Scientist: An arginine on a strand of this Pseudomonas DUF6088 family protein faces acidic residues from both chains of our antibody Fv. The target sequence is: MKTLPQTILEQSRQLPEGGMLAARDFLHLGSRAAVDQAFSRLAKAGLLIRVLRGLYVAPVTSRFGTRAPAVEKVVQALAQKTQDVITDSGARAANGLG

The starting design, numbered sequentially along each chain, is: VH: QVQLQQSGAELVKPGASVKLSCKASGYNFILGWIYWVKQRPGQGLEWIGEIAPLLGTANFNEKFKSKATLTVDKSSSTAYMQLSSLTSEDSAVYYCTREGVKGYWGQGTLVTVSA VL: DIQMTQSPASLSVSVGETVTITCRASENIYDDVAWYQQKQGKSPQLLVYAADILKDGVPSRFSGSGSGTQYSLKINSLQSEDFGSYYCQHEDDDTMTFGGGTKLEIK

Co-folded model of the target and the binder:
């Protein structure tokens, strides 16, 4: 049986570049504490990148190494996860970030 | 080799601001969060906050939310912390450290606030 | 916020003795505890993470244990280089908390 971290990583590989995983979407696989711990440990191991509390993206891995996903793709995915109101109503979610 | 190189000691007057730097090398700066920690003389470690270089998103200990501002410069792999409205309570060594199980810490920056 | 209560605040011990430092969390922290050593004038150095996993290169006389709300760092057969301050640390998704520290001094 696949472990919770293995399942999270496999699902992360199915997403397009900048695709976002929310820890709350994995609660069918374990308790809140177990899911939060699995995500946190994957981020500390460098296998996911924490963007905000409970929100993660996968690094892009190729034969040339590992890089972060493109910022604009992450911003688009974040807007979808936090419901597009953040970017449309004059509020800024991720605009102007580094 | 992973290194976090912090800026040099600061001697500043009350009411001023100071901007501390933490330059990372030996790993991909964008992939992990940078944490900032305060230690007053003879005292323990206090978490100030953290910043993700990817989006510049930050979280703060509520105690420091109005005191500290965190930024990053991705092109130079450098994290910054600005401390504002300095008082003697801000005299401390400030450390940066990175996310991960390797336990890499900067060497610390001494800030002395003196009239 | 989770509180980390570390004890004792200080210990005066001799080389060769065994030391136990404890850390109590205000709620279950699911083994997300690290232990750090800090020598005078130096940065903290990681000893143990995930409650009981020894960082590579740390001497085996150090060990971590515990679960739930109670965690401990044990130093068997204390050496002269082990004197300094020790901190437990808990980290979750968006906060980090340190215990108050334990100063370990030569008797």
């Amino acid at each position: 049986m696949k472990t919770l971290p293995q399942t999270i990583l496999e699902q992360s590989r199915q997403l397009p570049e900048g695709g976002m995983l929310a820890a709350r979407d994995f609660l069918h696989l374990g308790s809140r504490a177990a899911v939060d711990q699995a995500f946190s440990r994957l981020a500390k191991a460098g296998l996911l990148i924490r963007v905000l509390r409970g929100l993660y993206v996968a690094p892009v891995t190729s034969r040339f190494g590992t890089r972060a996903p493109a910022v604009e793709k992450v911003v688009q995915a974040l807007a979808q996860k936090t419901q597009d109101v953040i970017t449309d109503s004059g509020a800024r979610a991720a605009n102007g970030l580094g | 080799q992973v290194q976090l190189q912090q800026s040099g000691a600061e001697l500043v007057k009350p009411g001023a601001s100071v901007k501390l730097s933490c330059k990372a090398s030996g790993y991909n700066f964008i992939l992990g969060w940078i944490y900032w920690v305060k230690q007053r003389p003879g005292q323990g470690l206090e978490w100030i906050g953290e910043i993700a270089p990817l989006l510049g998103t930050a979280n703060f200990n509520e105690k420091f939310k109005s005191k500290a501002t965190l930024t990053v410069d991705k092109s130079s792999s450098t994290a910054y912390m600005q401390l504002s409205s300095l008082t003697s309570e801000d005299s401390a060594v400030y450390y940066c450290t990175r996310e991960g199980v390797k336990g890499y810490w900067g060497q610390g920056t001494l800030v002395t606030v003196s009239a | 916020d989770i509180q980390m209560t570390q004890s004792p605040a200080s210990l005066s011990v001799s080389v060769g003795e065994t030391v136990t430092i404890t850390c109590r969390a205000s709620e279950n922290i699911y083994d997300d505890v690290a232990w750090y050593q800090q020598k005078q004038g130096k940065s903290p150095q990681l000893l143990v993470y995930a409650a009981d996993i020894l960082k590579d290169g740390v001497p085996s006389r150090f060990s971590g244990s515990g679960s739930g709300t109670q965690y401990s760092l044990k130093i068997n057969s204390l050496q002269s280089e082990d004197f300094g301050s020790y901190y437990c640390q808990h980290e979750d998704d968006d906060t980090m908390t340190f215990g108050g520290g334990t100063k370990l001094e030569i008797k």

Colleague: That is target R50. Every structure and outcome here is a model's prediction, plausible but unverified by measurement.

Scientist: Does the variant with light-chain D32E and D94Y lose predicted affinity?

Colleague: No, predicted affinity is preserved. The longer E32 in CDR-L1 keeps the salt bridge to target R41 and reaches target Q37. Y94 in CDR-L3 still touches target R53 but cannot pair with its charge. These effects may cancel, and the starting design remains the current lead.

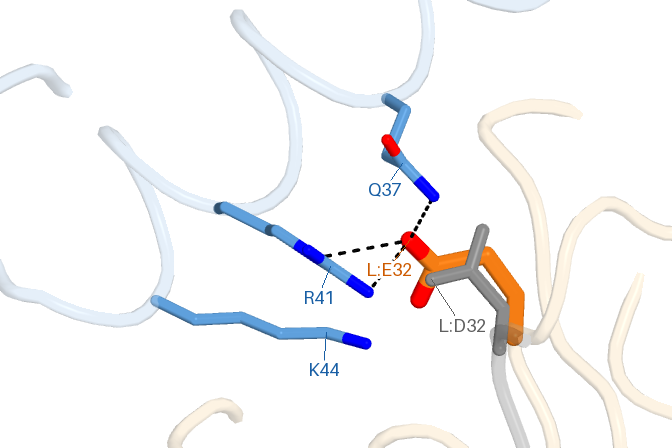
Light-chain D32E near target Q37, R41 and K44, with the old side chain gray, the new orange and target residues blue. Only one of the repeated predictions is pictured each time, with dashes for its possible hydrogen bonds; the text goes by what most predictions agree on, which may be fewer bonds.

Scientist: Can you tell me whether heavy-chain G100I damages the interface?

Colleague: No, binding is expected to hold. This CDR-H3 glycine grazes target K44, while isoleucine finds no lasting partner. Heavy-chain L31 and V101 gain contact with target V71 and K44 respectively, without net benefit.

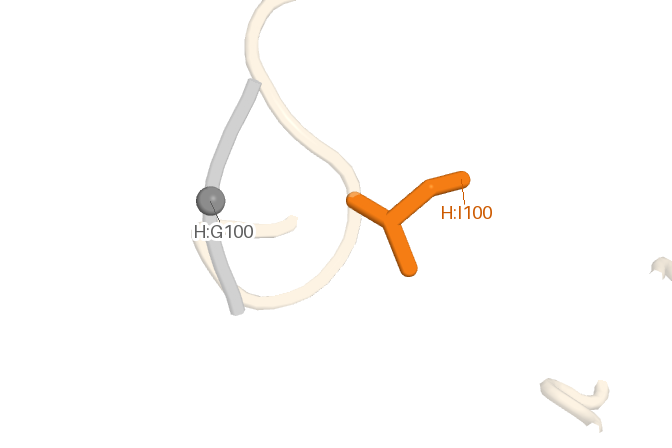
Heavy-chain G100I, with no target residue close enough to draw.

Scientist: What verdict would you give heavy-chain L31A with G56P?

Colleague: Unfavourable; predicted binding goes down. In CDR-H1, alanine keeps leucine's contact with target I49 but loses target A68. Position 56 in CDR-H2 has no stable contact either way. The pose moves, and heavy-chain W33 loses its hydrogen bond to the target R50 backbone. Either the smaller side chain or the rigid proline could be responsible.

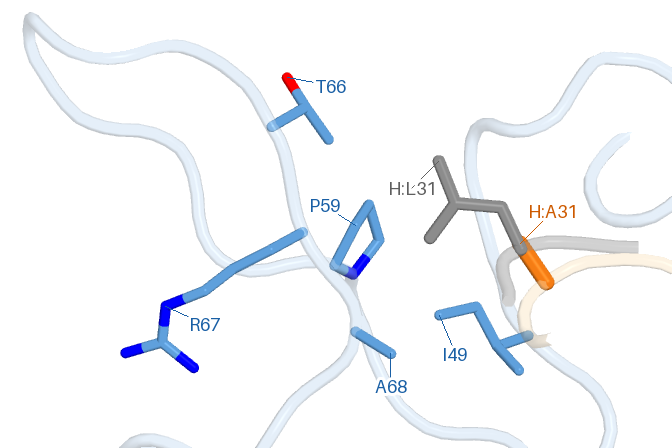
Heavy-chain L31A near target I49 and A68.

Scientist: Do heavy-chain E50V and L55T make the binder stick better?

Colleague: No, predicted binding is far worse, with no reliable docking arrangement. These CDR-H2 changes remove the acid pairing with target R50 and the leucine resting on target V51, V74 and L97. Their costs cannot be separated.

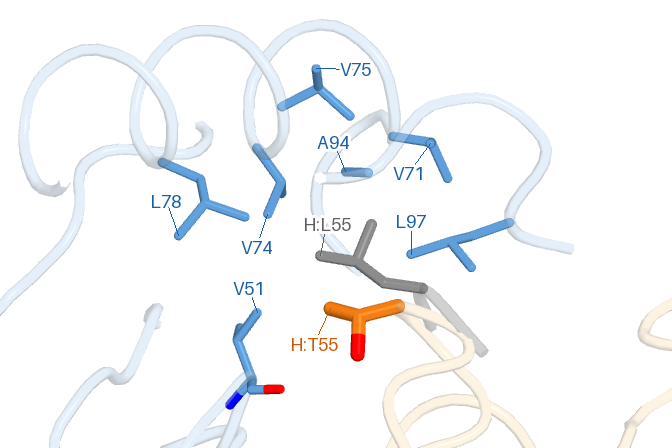
Heavy-chain L55T, overlaid on the earlier pose near target V51, V74 and L97.

Scientist: Which direction does affinity move with heavy-chain W33L and light-chain Y30V?

Colleague: Nowhere; predicted affinity stays put. In CDR-H1, leucine gives up tryptophan's backbone hydrogen bond to target R50 but covers target R50, V51 and L52. Light-chain V30 touches target Q37, losing tyrosine's contact with target A33 and the backbone hydrogen bond. As the pose shifts, heavy-chain E50 switches to target R53 and heavy-chain E99 takes over target R50, perhaps compensating.

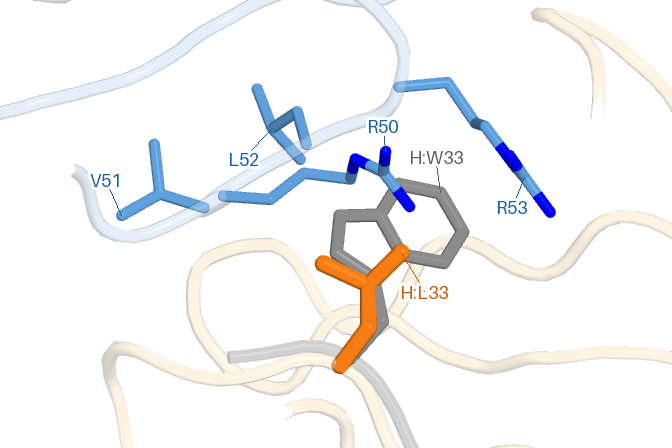
Heavy-chain W33L beside target R50, V51, L52 and R53.

Scientist: Does the heavy-chain N28I variant lose affinity?

Colleague: Yes, the model predicts a loss. This CDR-H1 asparagine hydrogen-bonds to the target T66 backbone, whereas isoleucine can only lean against it. Light-chain D93 also loses its salt bridge to target R50. Weaker polar pairing is a plausible cause.

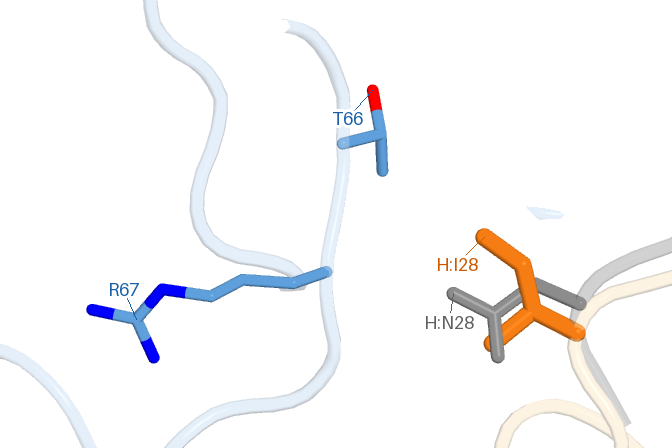
Heavy-chain N28I near target T66 and R67.

Scientist: Would heavy-chain L55M with light-chain Y30R damage the interface?

Colleague: Yes, predicted binding suffers. Methionine leaves leucine's partners for target L52 and L78. Light-chain R30 touches target Q37 without the earlier backbone hydrogen bond, and adds positive charge facing an already basic site. Either change might be at fault.

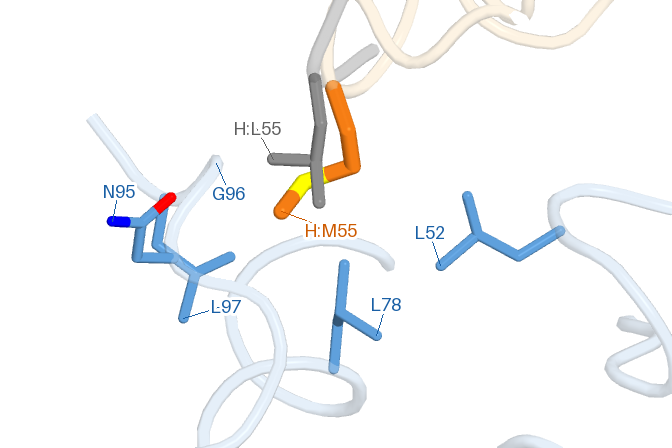
Heavy-chain L55M near target L52, L78 and L97.

Scientist: What is your verdict on heavy-chain L55F alone?

Colleague: Strongly unfavourable; predicted binding falls a long way. Phenylalanine also trades target V51, V74 and L97 for L52 and L78. It still meets nonpolar residues, so I infer that shape matters here beyond hydrophobicity.

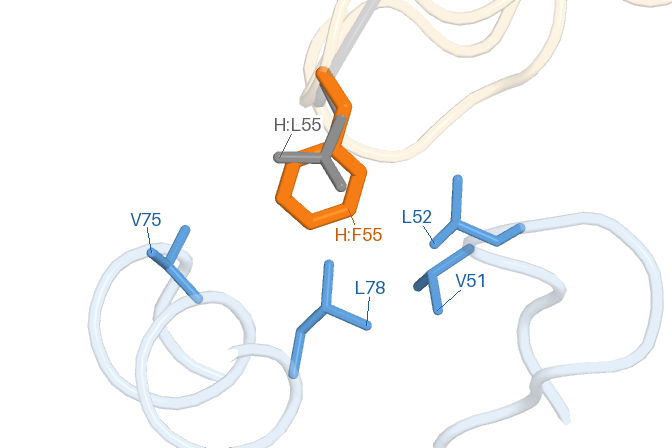
Heavy-chain L55F near target V51, L52 and L78.

Scientist: Do heavy-chain Y35R and E50H help the binder stick?

Colleague: No, they make modelled binding much worse. Y35 in CDR-H1 brushes target R50 and E50 forms a salt bridge with it; neither replacement keeps contact. Removing an acid while adding a cation near that arginine is probably electrostatically costly.

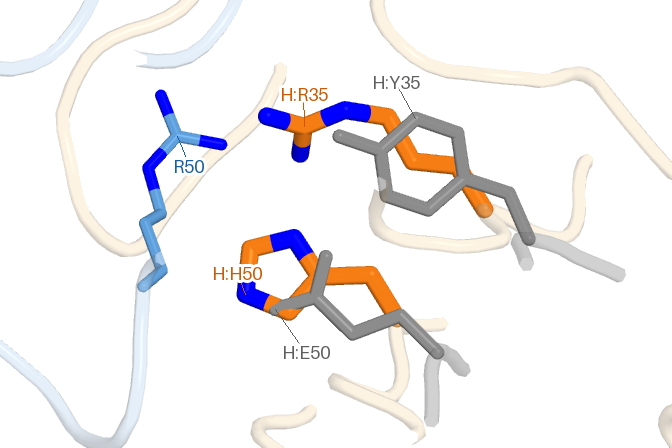
Heavy-chain Y35R and E50H near target R50.

Scientist: Which way does affinity go with heavy-chain G100Q?

Colleague: Upward, in the prediction, making this the current lead. Glutamine hydrogen-bonds to target K44, which glycine only skimmed. The pose shifts, bringing heavy-chain L31 onto target V71 and heavy-chain V101 onto target K44. G100I gains those contacts too without improving, so the polar amide may make the difference.

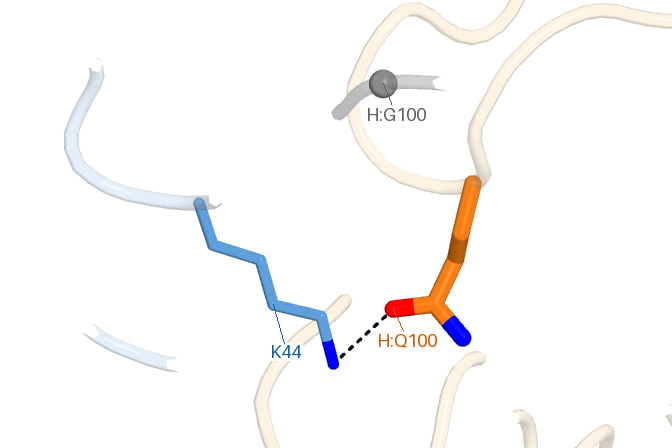
Heavy-chain G100Q beside target K44.

Scientist: On that lead, do heavy-chain Y35Q and E50S cost affinity?

Colleague: No, predicted affinity is preserved. Target R50 loses its hydrogen bond from heavy-chain Y35 and its salt bridge from heavy-chain E50, but heavy-chain E99 steps in. The arginine apparently accepts another acidic partner. The current lead stays.

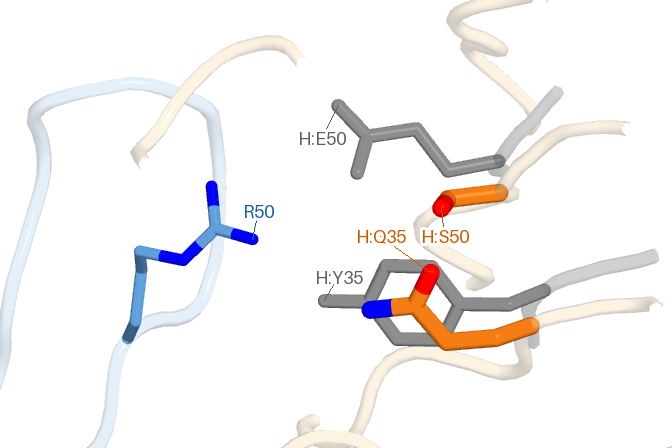
Heavy-chain Y35Q and E50S near target R50.

Scientist: Can you say whether heavy-chain N28H with L55F harms the interface?

Colleague: Yes, predicted binding suffers severely, and no dependable pose emerges. In the current lead, heavy-chain N28 only skirts target A68, P69 and V71, while heavy-chain L55 now rests on target L52 and L78. Phenylalanine is the likelier culprit, given its effect alone.

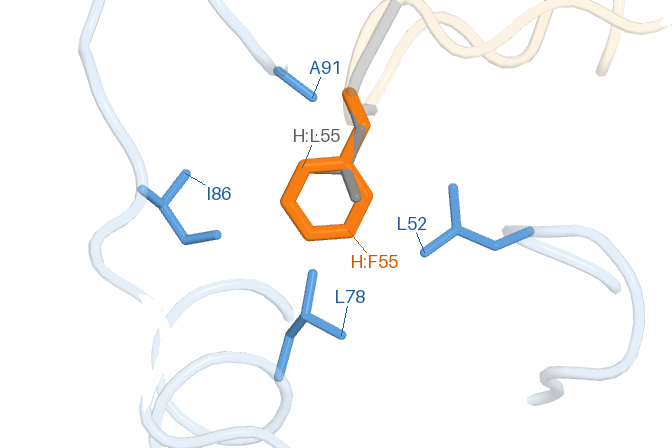
Heavy-chain L55F, overlaid on the earlier pose near target L52 and L78.

Scientist: How would you judge light-chain Y30N with D93E?

Colleague: Favourable; predicted binding goes up, and both join the current lead. N30 gives up tyrosine's packing, but its backbone hydrogen-bonds to target R41 as well as Q37. The longer E93 in CDR-L3 retains the salt bridge to target R50 and bonds to target Y56, shedding contacts with target R53 and G54. Light-chain D32 switches from target K44 to R41. Neither change can claim sole credit.

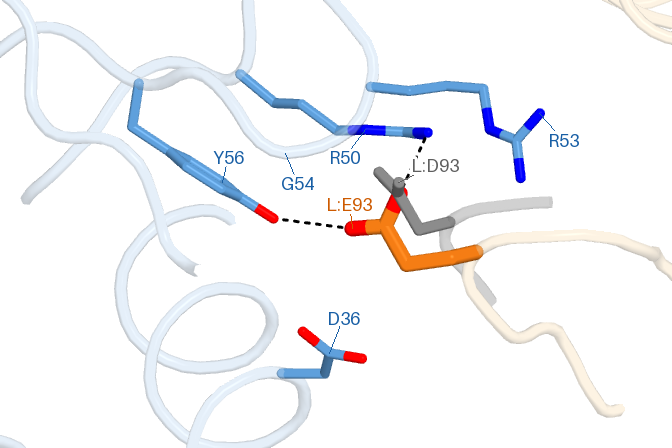
Light-chain D93E among target R50, R53, G54 and Y56.

Scientist: Does light-chain E91S make it stick better?

Colleague: No, predicted binding worsens. This CDR-L3 glutamate is only marginally in contact with target K44, and serine actually hydrogen-bonds to it. However, light-chain D32 abandons target R41 for K44, and heavy-chain Q100 loses its hydrogen bond. Negative charge near the lysine may matter more than serine's direct contact.

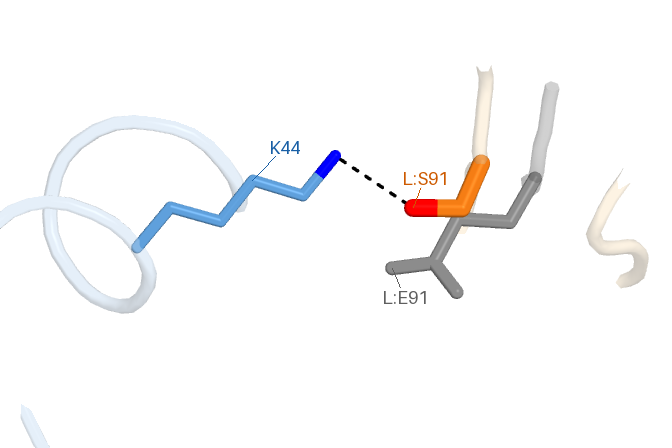
Light-chain E91S beside target K44.

Scientist: Where does affinity move with heavy-chain L55I and V101I?

Colleague: Sharply downward, as modelled. I55 keeps target L52 but loses L78, while I101 in CDR-H3 touches target K44 as valine does. The pose moves and heavy-chain Q100 loses its hydrogen bond. Isoleucine branches closer to the backbone than leucine, which may fit poorly at 55, though neither change is isolated.

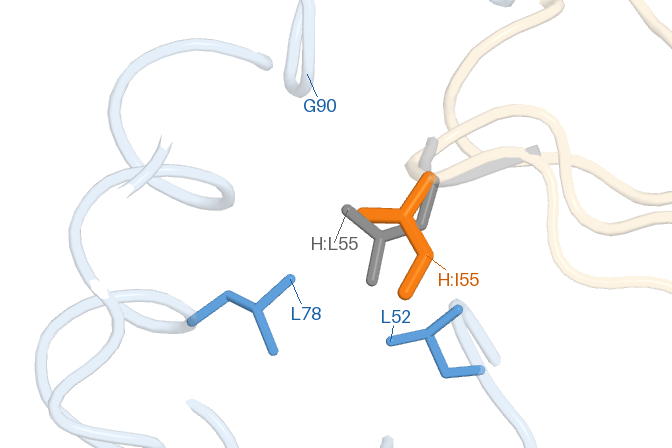
Heavy-chain L55I near target L52 and L78.

Scientist: Does the variant with heavy-chain N28D and L31T lose affinity?

Colleague: Yes, a loss is predicted. Position 28 stays peripheral. Heavy-chain L31 now nestles among target V51, P69, V71 and V74, whereas threonine sits against target I49 and A68 in a shifted pose. A smaller, more polar residue probably suits that nonpolar patch less well, though the new acid may contribute.

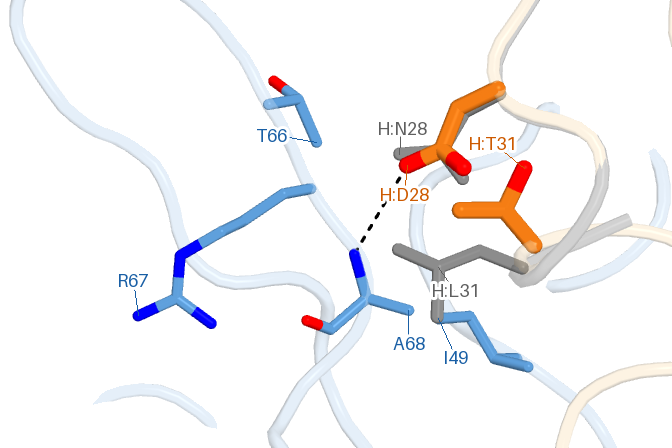
Heavy-chain N28D and L31T near target I49, R67 and A68.

Scientist: Would you expect heavy-chain Y35M with V101I to damage the interface?

Colleague: Yes, binding is expected to suffer. Methionine loses tyrosine's faint contact with target R50, and isoleucine still touches target K44. Heavy-chain L31 leaves target V71, and heavy-chain Q100 again loses its hydrogen bond. The changed residues' own contacts explain little.

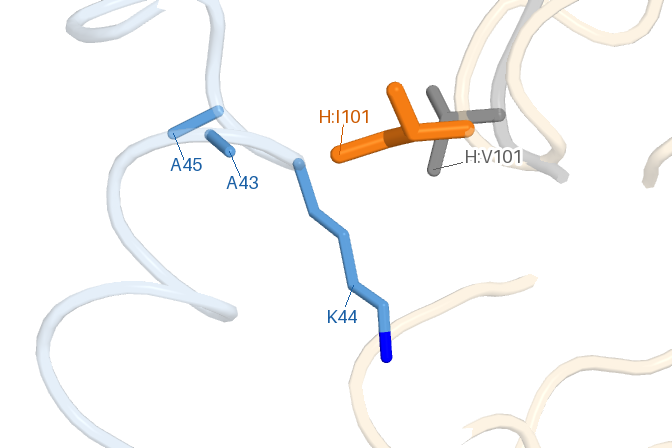
Heavy-chain V101I near target A43, K44 and A45.

Scientist: What verdict would you give heavy-chain G32Y with W33F?

Colleague: Favourable; predicted binding rises, and this becomes the current lead. In CDR-H1, tyrosine reaches target I49, where glycine offered nothing. Phenylalanine loses tryptophan's hydrogen bond but still covers target R50 through R53. Heavy-chain Y35, A52 and N59 engage target R50, L52 and R53 respectively, although heavy-chain Q100 loses its bond to target K44. Broader packing may explain the pair's gain.

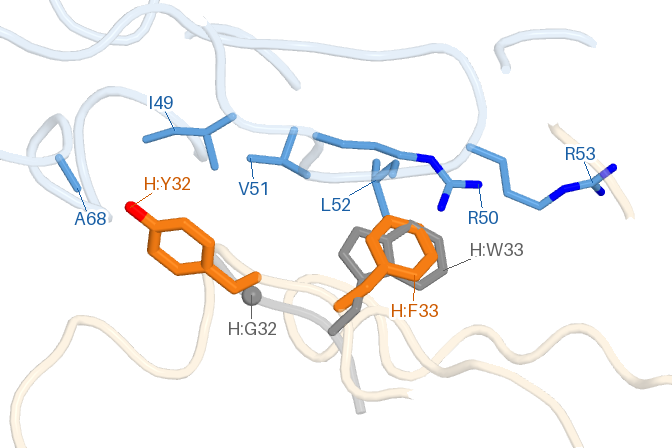
Heavy-chain G32Y and W33F along target I49 through R53.

Scientist: Which design is best overall?

Colleague: That one, carrying heavy-chain G32Y, W33F and G100Q with light-chain Y30N and D93E. Its interface is confidently modelled, and predicted binding is far better than at the start. Its sequence is: VH: QVQLQQSGAELVKPGASVKLSCKASGYNFILYFIYWVKQRPGQGLEWIGEIAPLLGTANFNEKFKSKATLTVDKSSSTAYMQLSSLTSEDSAVYYCTREQVKGYWGQGTLVTVSA VL: DIQMTQSPASLSVSVGETVTITCRASENINDDVAWYQQKQGKSPQLLVYAADILKDGVPSRFSGSGSGTQYSLKINSLQSEDFGSYYCQHEDEDTMTFGGGTKLEIK

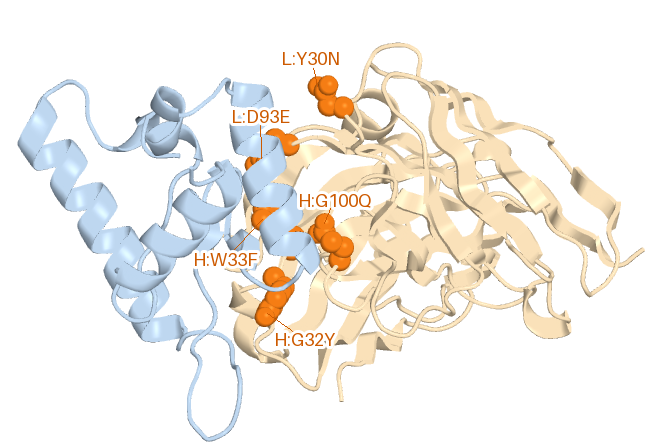
The final complex, with the target pale blue, the binder pale orange and changed side chains as orange spheres.

Scientist: So what does this target want from a binder?

Colleague: The predictions favour nonpolar packing beside acidic partners for its basic residues. Keep leucine at heavy-chain 31, against target V51, P69, V71 and V74, and at heavy-chain 54 and 55, against target L52 and L78. Aromatics at heavy-chain 32 and 33 suit the target strand from I49 onward.

Target R50 pairs with heavy-chain E50 and light-chain E93, though heavy-chain E99 can stand in for E50. Light-chain D32, E91 and D94 meet target R41, K44 and R53 respectively. Glutamine is favoured at heavy-chain 100, although its hydrogen bond does not persist.

The predictions argue most consistently against replacing heavy-chain L55, even with another hydrophobic residue. They also disfavour isoleucine at heavy-chain 28 and serine at light-chain 91 and, on evidence from paired changes, shrinking heavy-chain L31 or adding positive charge near target R50.